Antibody Fv variants against a bacterial DUF2442 domain-containing protein

The target was a bacterial DUF2442 domain-containing protein: MNSLEVEARTRKVWFDEENLWLLLYDGRQLSVPLSFFPRLLHATAEQRANLTISGGGTGLHWDEIDEDISVRGLLLGYGDQTVDRKNQAATG

The starting Fv, numbered sequentially along each chain, was: VH: EVTLKESGPALVKPTQTLTLTCTFSGFSLSTPGTRVGWIRQPPGKALEWLANINRTDDKDYNPSLKNRLTISKDTSKNQVVLTMTNMDPVDTATYYCAREFRNAFAVWGQGTMVTVSS VL: DIQMTQSPSSLSASVGDRVTITCLASEDIDSKLAWYQQKPGKAPKLLIYAASSLASGVPSRFSGSGSGTDYTLTISSLQPEDFATYYCQQGGTVPWTFGGGTKVEIK

Folding the sequences together gives this model.
């Protein structure tokens, strides 16, 4: 209760026509519009299924299409941004 | 033909740092979706995954060993390097590097036996 | 971490027998399961990925099945060269974890 840093952890991911869906270990479900993630929006079903979940559920990675998503970022409402999180420090 | 080969010391003393180099050919780490990973196997025991790295320098570590492991790459040399600190006799194992694709290890190096002993 | 419980730990069978090895994941791994064969003194060799996809160059007598938490490797007609230890590995959630292995001995 007093910790502000309890991490949300993804148990399962799936897609419908419009959304990326997450089921979290604490029972929450999150939907995010695919339009916020153009690489996922335009990916094939096989590419979308080729997912790695890291950090015990805190990170989602589609290495084939270079998409990396922070679960914390989704919960805070960060959608598609023009800057790749991995590349921002390198371009600085 | 895809090949990987591990190199490094065969004998390490307790508390020392182990550095292993994986040199590979027949693929590039710049290939999308490819990772290079490290796995170890103590004599007569099961396999244990240690770490991996991809083309954009994303790294994952086995959390039971996270404070002891560092993985890095040199894409131009087709090399991946694993460093493991504070070695102990229980870390005695054969260490493998392998090409990881779609969350499985498709091609393995021959392995290198590392003994940790006084 | 996802625990992989592999059974049996060892088995003995005759040439020509159908052999089945099971692997139970502690959580749903969404069919992200691989099987490896390892002979003494050698590196593991990938047999099956994605639960049921046969790796290149692997004989068709090897097959994989299962979904969710329960997975099976089947050797439809055991051959003398199939004497080895077999491992499952989950690729659902990092860290990747392996089963304890199944040693297959030919009678």

All structures and outcomes were computed rather than measured, with each edit judged by how a predicted interface scored.

The first step, heavy-chain G33V in CDR-H1, scored below the starting design. Gly33 had only grazed the target's Asp63 and Glu64. A branched side chain may have been awkward beside that loop, but the valine variant could not be placed reliably, so there were no contacts to check that idea against.

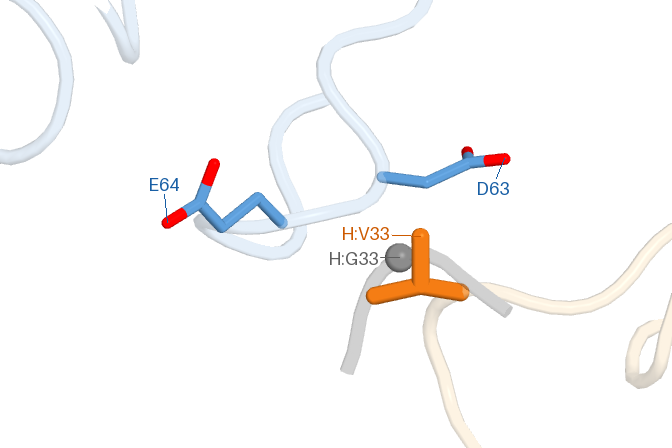
Heavy-chain G33V near target Asp63 and Glu64, with the old side chain in gray, the new one in orange and target residues in blue. Each close-up shows one of several predicted models, with close polar atoms joined by dashes; some don't hold up in repeat predictions, and the text doesn't count them.

Heavy-chain R55Y, in CDR-H2, was computed to be strongly unfavorable. Arg55 had formed a salt bridge with Asp66 on a target strand, which a neutral tyrosine could not reproduce. Losing that charge pair was the likely cause, although the variant's pose was too uncertain to read.

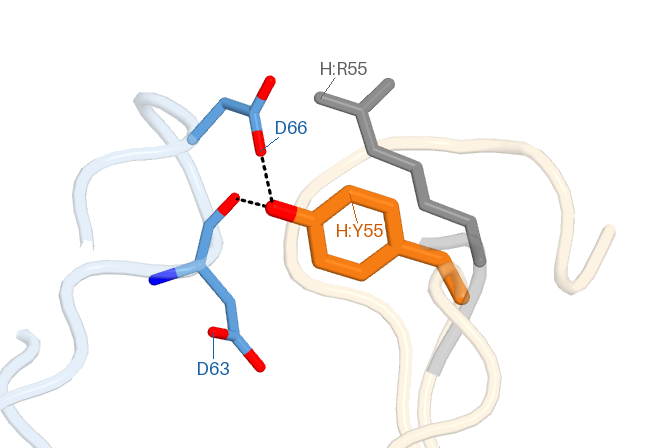
Heavy-chain R55Y with target Asp63 and Asp66.

In CDR-H3, heavy-chain N103R scored far below the start. The compact amide of Asn103 had suited its place, where the residue hydrogen-bonded to the backbone of target Leu51 and to Thr52. Arginine was probably too long to preserve that geometry, though the prediction gave no dependable picture of the complex.

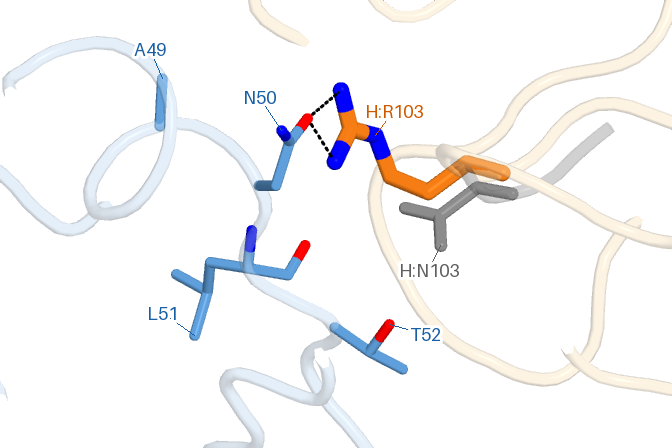
Heavy-chain N103R beside the target stretch from Ala49 to Thr52.

Heavy-chain R35K, in CDR-H1, scored about level with the start and was not kept. Arg35 had rested against target Thr52, hydrogen-bonded to it and formed a salt bridge with Asp63. Lysine gave up Thr52 but lay against Asp63 and kept the bridge, suggesting that the positive charge mattered more than the threonine contacts.

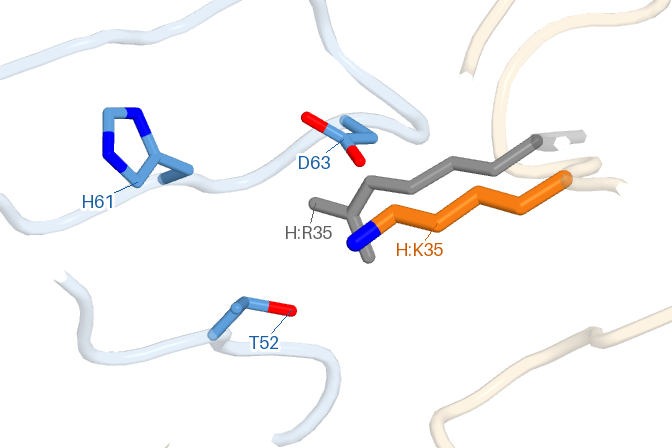
Heavy-chain R35K with target Thr52, His61 and Asp63.

Light-chain T93I, in CDR-L3, scored above the start and became the running best. Thr93 had leaned on target Ile53, and isoleucine kept that contact while also reaching Gly56 in the adjoining loop. Both side chains branch at the beta carbon, so the gain plausibly came from offering more nonpolar surface in a similar shape.

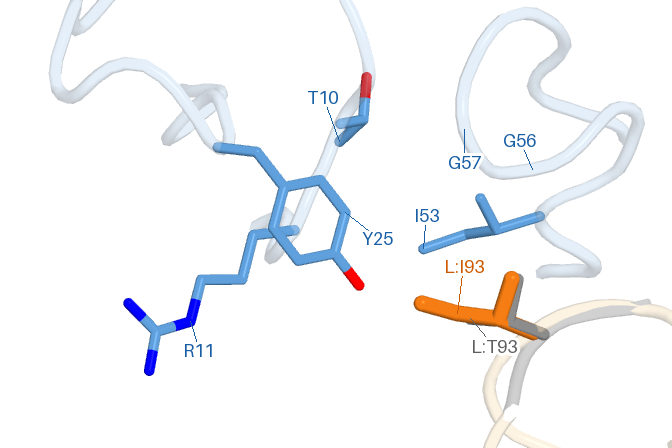
Light-chain T93I among target Arg11, Tyr25, Ile53 and Gly56.

At the same position, light-chain I93Y was computed to be unfavorable, and Ile93 stayed. Tyrosine still met target Ile53 and added a hydrogen bond to the Arg11 backbone, while light-chain Gly92 gained a backbone bond with Ile53. However, the Gly56 contact disappeared, as did the packing of light-chain Glu27 against target Tyr25. The ring seemed to cost more in fit than the new bonds returned.

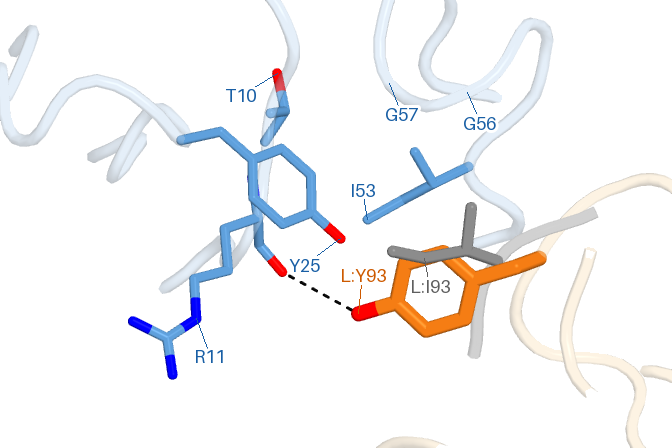
Light-chain I93Y with target Arg11, Tyr25, Ile53 and Gly56.

Heavy-chain N103R, now made on the design carrying light-chain Ile93, scored below the running best. This time the contacts could be read: arginine held the bond to the target's Leu51 backbone but lost the one to Thr52, and heavy-chain Arg35 also came away from Thr52. New contacts with target His61 and Gly56 apparently did not make up for the disturbance.

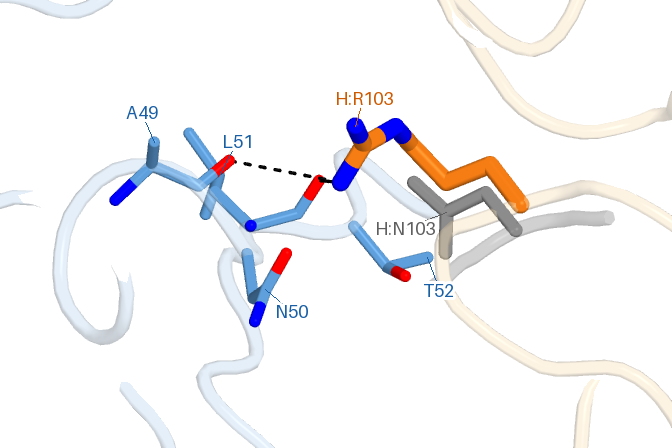
Heavy-chain N103R near target Asn50, Leu51 and Thr52.

Repeated on that same background, heavy-chain G33V scored far below the running best. Valine pressed against target Asp63 and Glu64, where glycine had hardly reached. Meanwhile heavy-chain Pro32 lost its contact with Glu64, and light-chain Trp96 its contact with Thr52. Accommodating a branch so near the backbone may have unsettled the packing of both antibody chains.

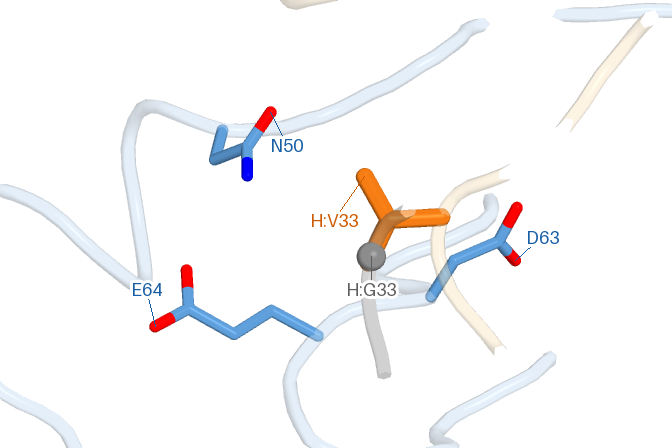
Heavy-chain G33V with target Asn50, Asp63 and Glu64.

The neighboring CDR-H1 edit, heavy-chain P32G, was computed to be unfavorable. The proline ring had sat against target Glu64, whereas glycine only skimmed Asp63 and Glu64. Changes elsewhere were mixed, with heavy-chain Asp58 engaging target His61 and heavy-chain Arg35 losing its hydrogen bond to Thr52. Proline probably supplied both contact surface and a stiffness that glycine lacked.

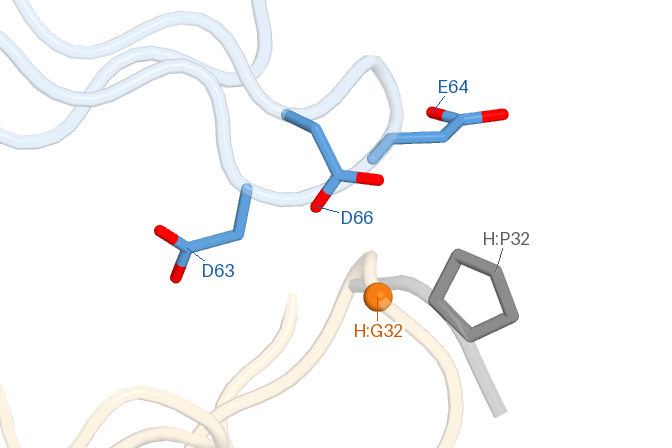
Heavy-chain P32G beside target Asp63, Glu64 and Asp66.

With heavy-chain R35Q, the design scored far below the running best. Glutamine made no salt bridge with target Asp63 and scarcely reached Thr52. Packing was also lost at heavy-chain Pro32 and light-chain Ile93 and Trp96, despite some gains in CDR-H2. Set beside the tolerated lysine, this pointed to a need for a long, positively charged side chain facing the acidic loop.

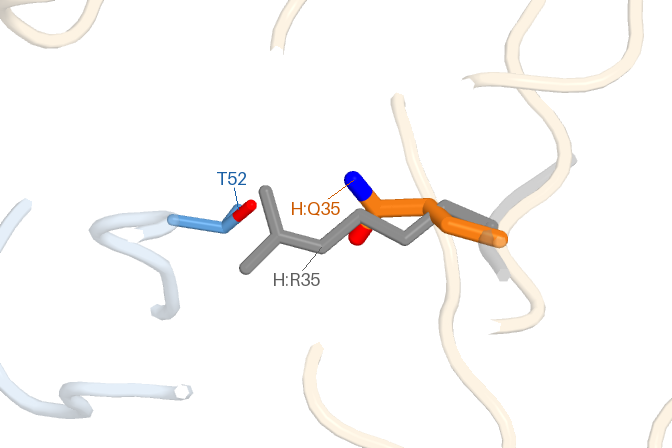
Heavy-chain R35Q near target Thr52, with the old binder laid onto the new pose.

Light-chain G92Y, in CDR-L3, was computed to be favorable and joined Ile93 in the running best. Glycine had offered target Ile53 almost nothing. Tyr92 lay against Lys12 and Ile53, hydrogen-bonded to the Val13 backbone and paired its own backbone with that of Ile53. The ring appeared to fill unused space between target strands, providing both a broad surface and a polar tip.

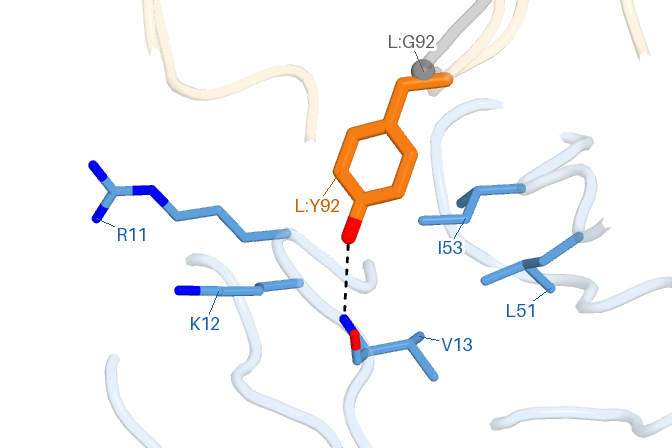
Light-chain G92Y with target Lys12, Val13 and Ile53, the old binder superimposed on the new pose.

Next door, light-chain G91K scored below the new running best. Gly91 had been at the fringe of target Leu51, and lysine, for all its length, only brushed Leu51 and Thr52. Heavy-chain Arg102 lost its packing with target Asn50, and heavy-chain Asn103 its bond to Thr52. The lysine seemed to disturb CDR-H3 while contributing little itself.

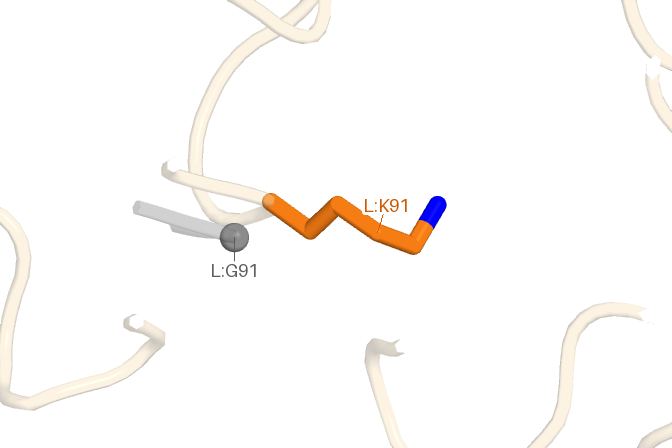
Light-chain G91K, with no target residue close enough to be drawn.

Light-chain K32W, in CDR-L1, made little difference and was not carried forward. Lys32 had hydrogen-bonded to the backbone of target Ala49, while tryptophan made only glancing contact from Ala49 to Leu51. Light-chain Tyr92 traded its bonds to target Val13 and Ile53 for the Arg11 backbone, and contacts appeared at target Tyr25 and Gly55. The gains and losses may simply have cancelled.

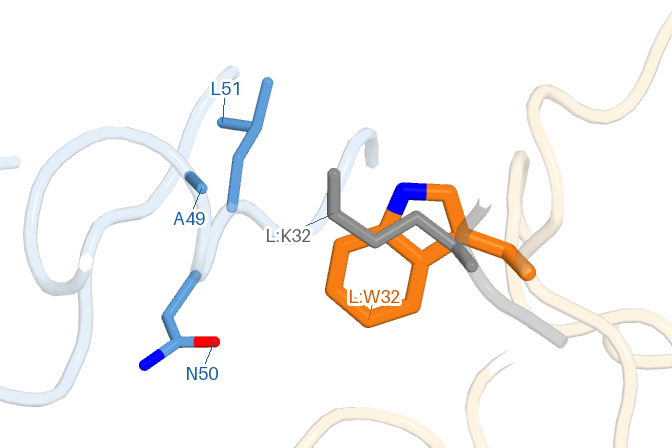
Light-chain K32W beside target Ala49, Asn50 and Leu51.

The step to heavy-chain N103K was computed to be unfavorable. Lysine stretched along target Asn50, Leu51 and Thr52 and still bonded to Thr52, but it lost the Leu51 backbone bond, and heavy-chain Arg35 lost its bond to Thr52. Arginine and lysine had thus each preserved a different part of the asparagine's hydrogen bonding, which suggested that the short amide was valuable for satisfying both partners at once.

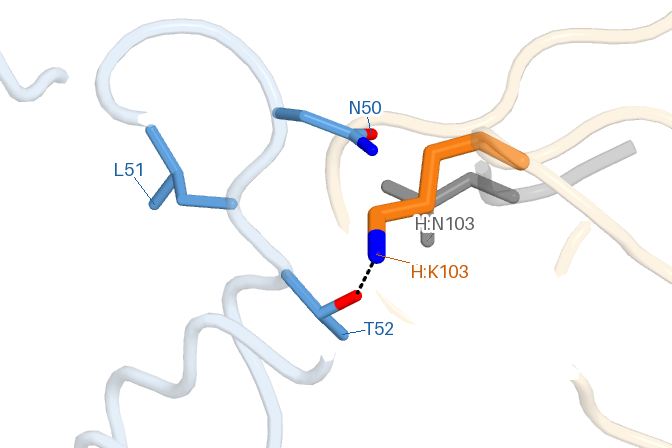
Heavy-chain N103K with target Asn50, Leu51 and Thr52.

Heavy-chain G33W scored on a par with the running best, so glycine remained. Unlike glycine, tryptophan spread over target Asn50, Asp63 and Glu64, and its backbone bonded to Asp63. The salt bridge to Asp63 passed from heavy-chain Arg35 to Arg55, leaving that acid with a positive partner. Since so large a residue was tolerated, valine's trouble was more likely its branching than its size.

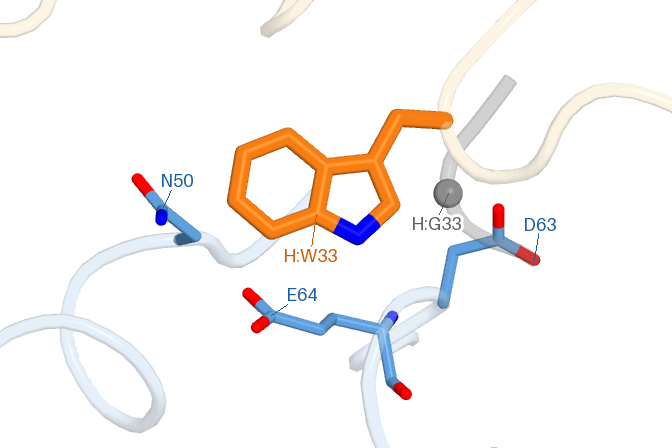
Heavy-chain G33W among target Asn50, Asp63 and Glu64.

Back in CDR-L3, light-chain V94T scored above the running best and was kept alongside Tyr92 and Ile93. Like valine, threonine paired its backbone with target Ile53 and rested on Ser54, but it added hydrogen bonds to the backbones of Gly55 and Gly56. Swapping a methyl for a hydroxyl plausibly suited this glycine-rich loop and its exposed peptide groups. Heavy-chain Asp58 also engaged target His61 and no longer sat near the like-charged Asp68, which may have helped, while heavy-chain Arg35 and light-chain Tyr92 gave up their bonds to target Thr52 and Val13, respectively.

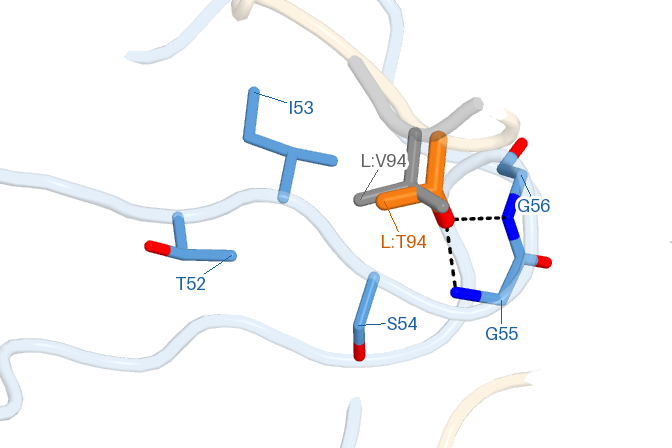
Light-chain V94T along the target segment from Thr52 to Gly56.

Light-chain Y92W scored about the same as the running best, which retained its tyrosine. By now Tyr92 was bonded to the backbone of target Arg11 and lay against Ile53. Tryptophan did both and also reached Lys12 and Leu51. Either aromatic seemed able to do the job, with no evident reward for the extra surface.

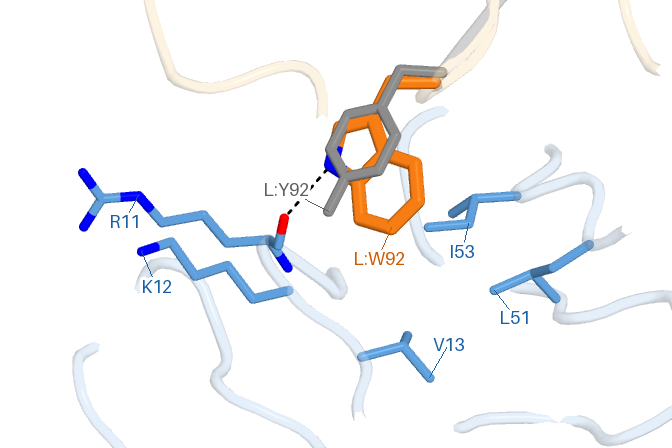
Light-chain Y92W with target Arg11, Lys12, Leu51 and Ile53.

Heavy-chain R102H, in CDR-H3, was computed to be roughly neutral and was not adopted. Arg102 had formed salt bridges with target Glu46 and Glu64 and leaned on Asn50, whereas histidine kept only a faint contact with Asn50. The contacts did not explain why that loss cost so little.

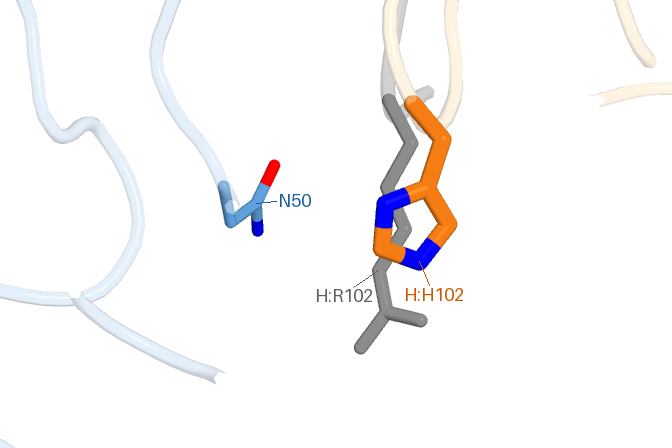
Heavy-chain R102H near target Asn50, with the old binder overlaid on the new pose.

The best design overall carried light-chain G92Y+T93I+V94T and an unchanged heavy chain. It scored far above the start, and its interface was predicted with confidence.

Its sequence was: VH: EVTLKESGPALVKPTQTLTLTCTFSGFSLSTPGTRVGWIRQPPGKALEWLANINRTDDKDYNPSLKNRLTISKDTSKNQVVLTMTNMDPVDTATYYCAREFRNAFAVWGQGTMVTVSS VL: DIQMTQSPSSLSASVGDRVTITCLASEDIDSKLAWYQQKPGKAPKLLIYAASSLASGVPSRFSGSGSGTDYTLTISSLQPEDFATYYCQQGYITPWTFGGGTKVEIK

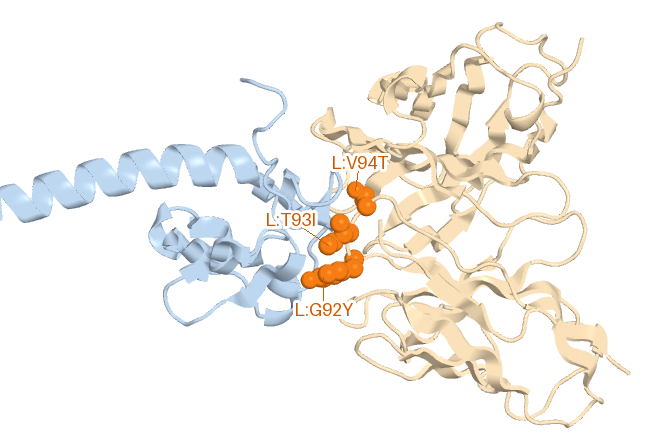
The whole final complex, with the target in pale blue, the binder in pale orange and the side chains that differ from the start as orange spheres.

Taken together, the predictions favored a CDR-L3 fitted closely to the target's Ile53 strand and the glycine-rich loop after it. That meant an aromatic residue at light-chain 92, either tyrosine or tryptophan, a branched nonpolar isoleucine at light-chain 93, and a small hydrogen-bonding threonine at light-chain 94. On the heavy chain they favored positive charge facing target Asp63 and Asp66, with arginine or lysine at 35 and arginine at 55. They also favored heavy-chain Pro32 against target Glu64, and the short amide of heavy-chain Asn103 at target Leu51 and Thr52.

The changes to avoid, on these predictions, were neutral replacements for heavy-chain Arg35 or Arg55, long basic residues at heavy-chain 103, glycine at heavy-chain 32, valine at heavy-chain 33, lysine at light-chain 91 and tyrosine at light-chain 93. Light-chain 32 and heavy-chain 102 each tolerated the replacement tried, and tryptophan at heavy-chain 33 or light-chain 92 added contacts without improving the outcome, so a busier modelled interface was not by itself a sign of stronger predicted binding.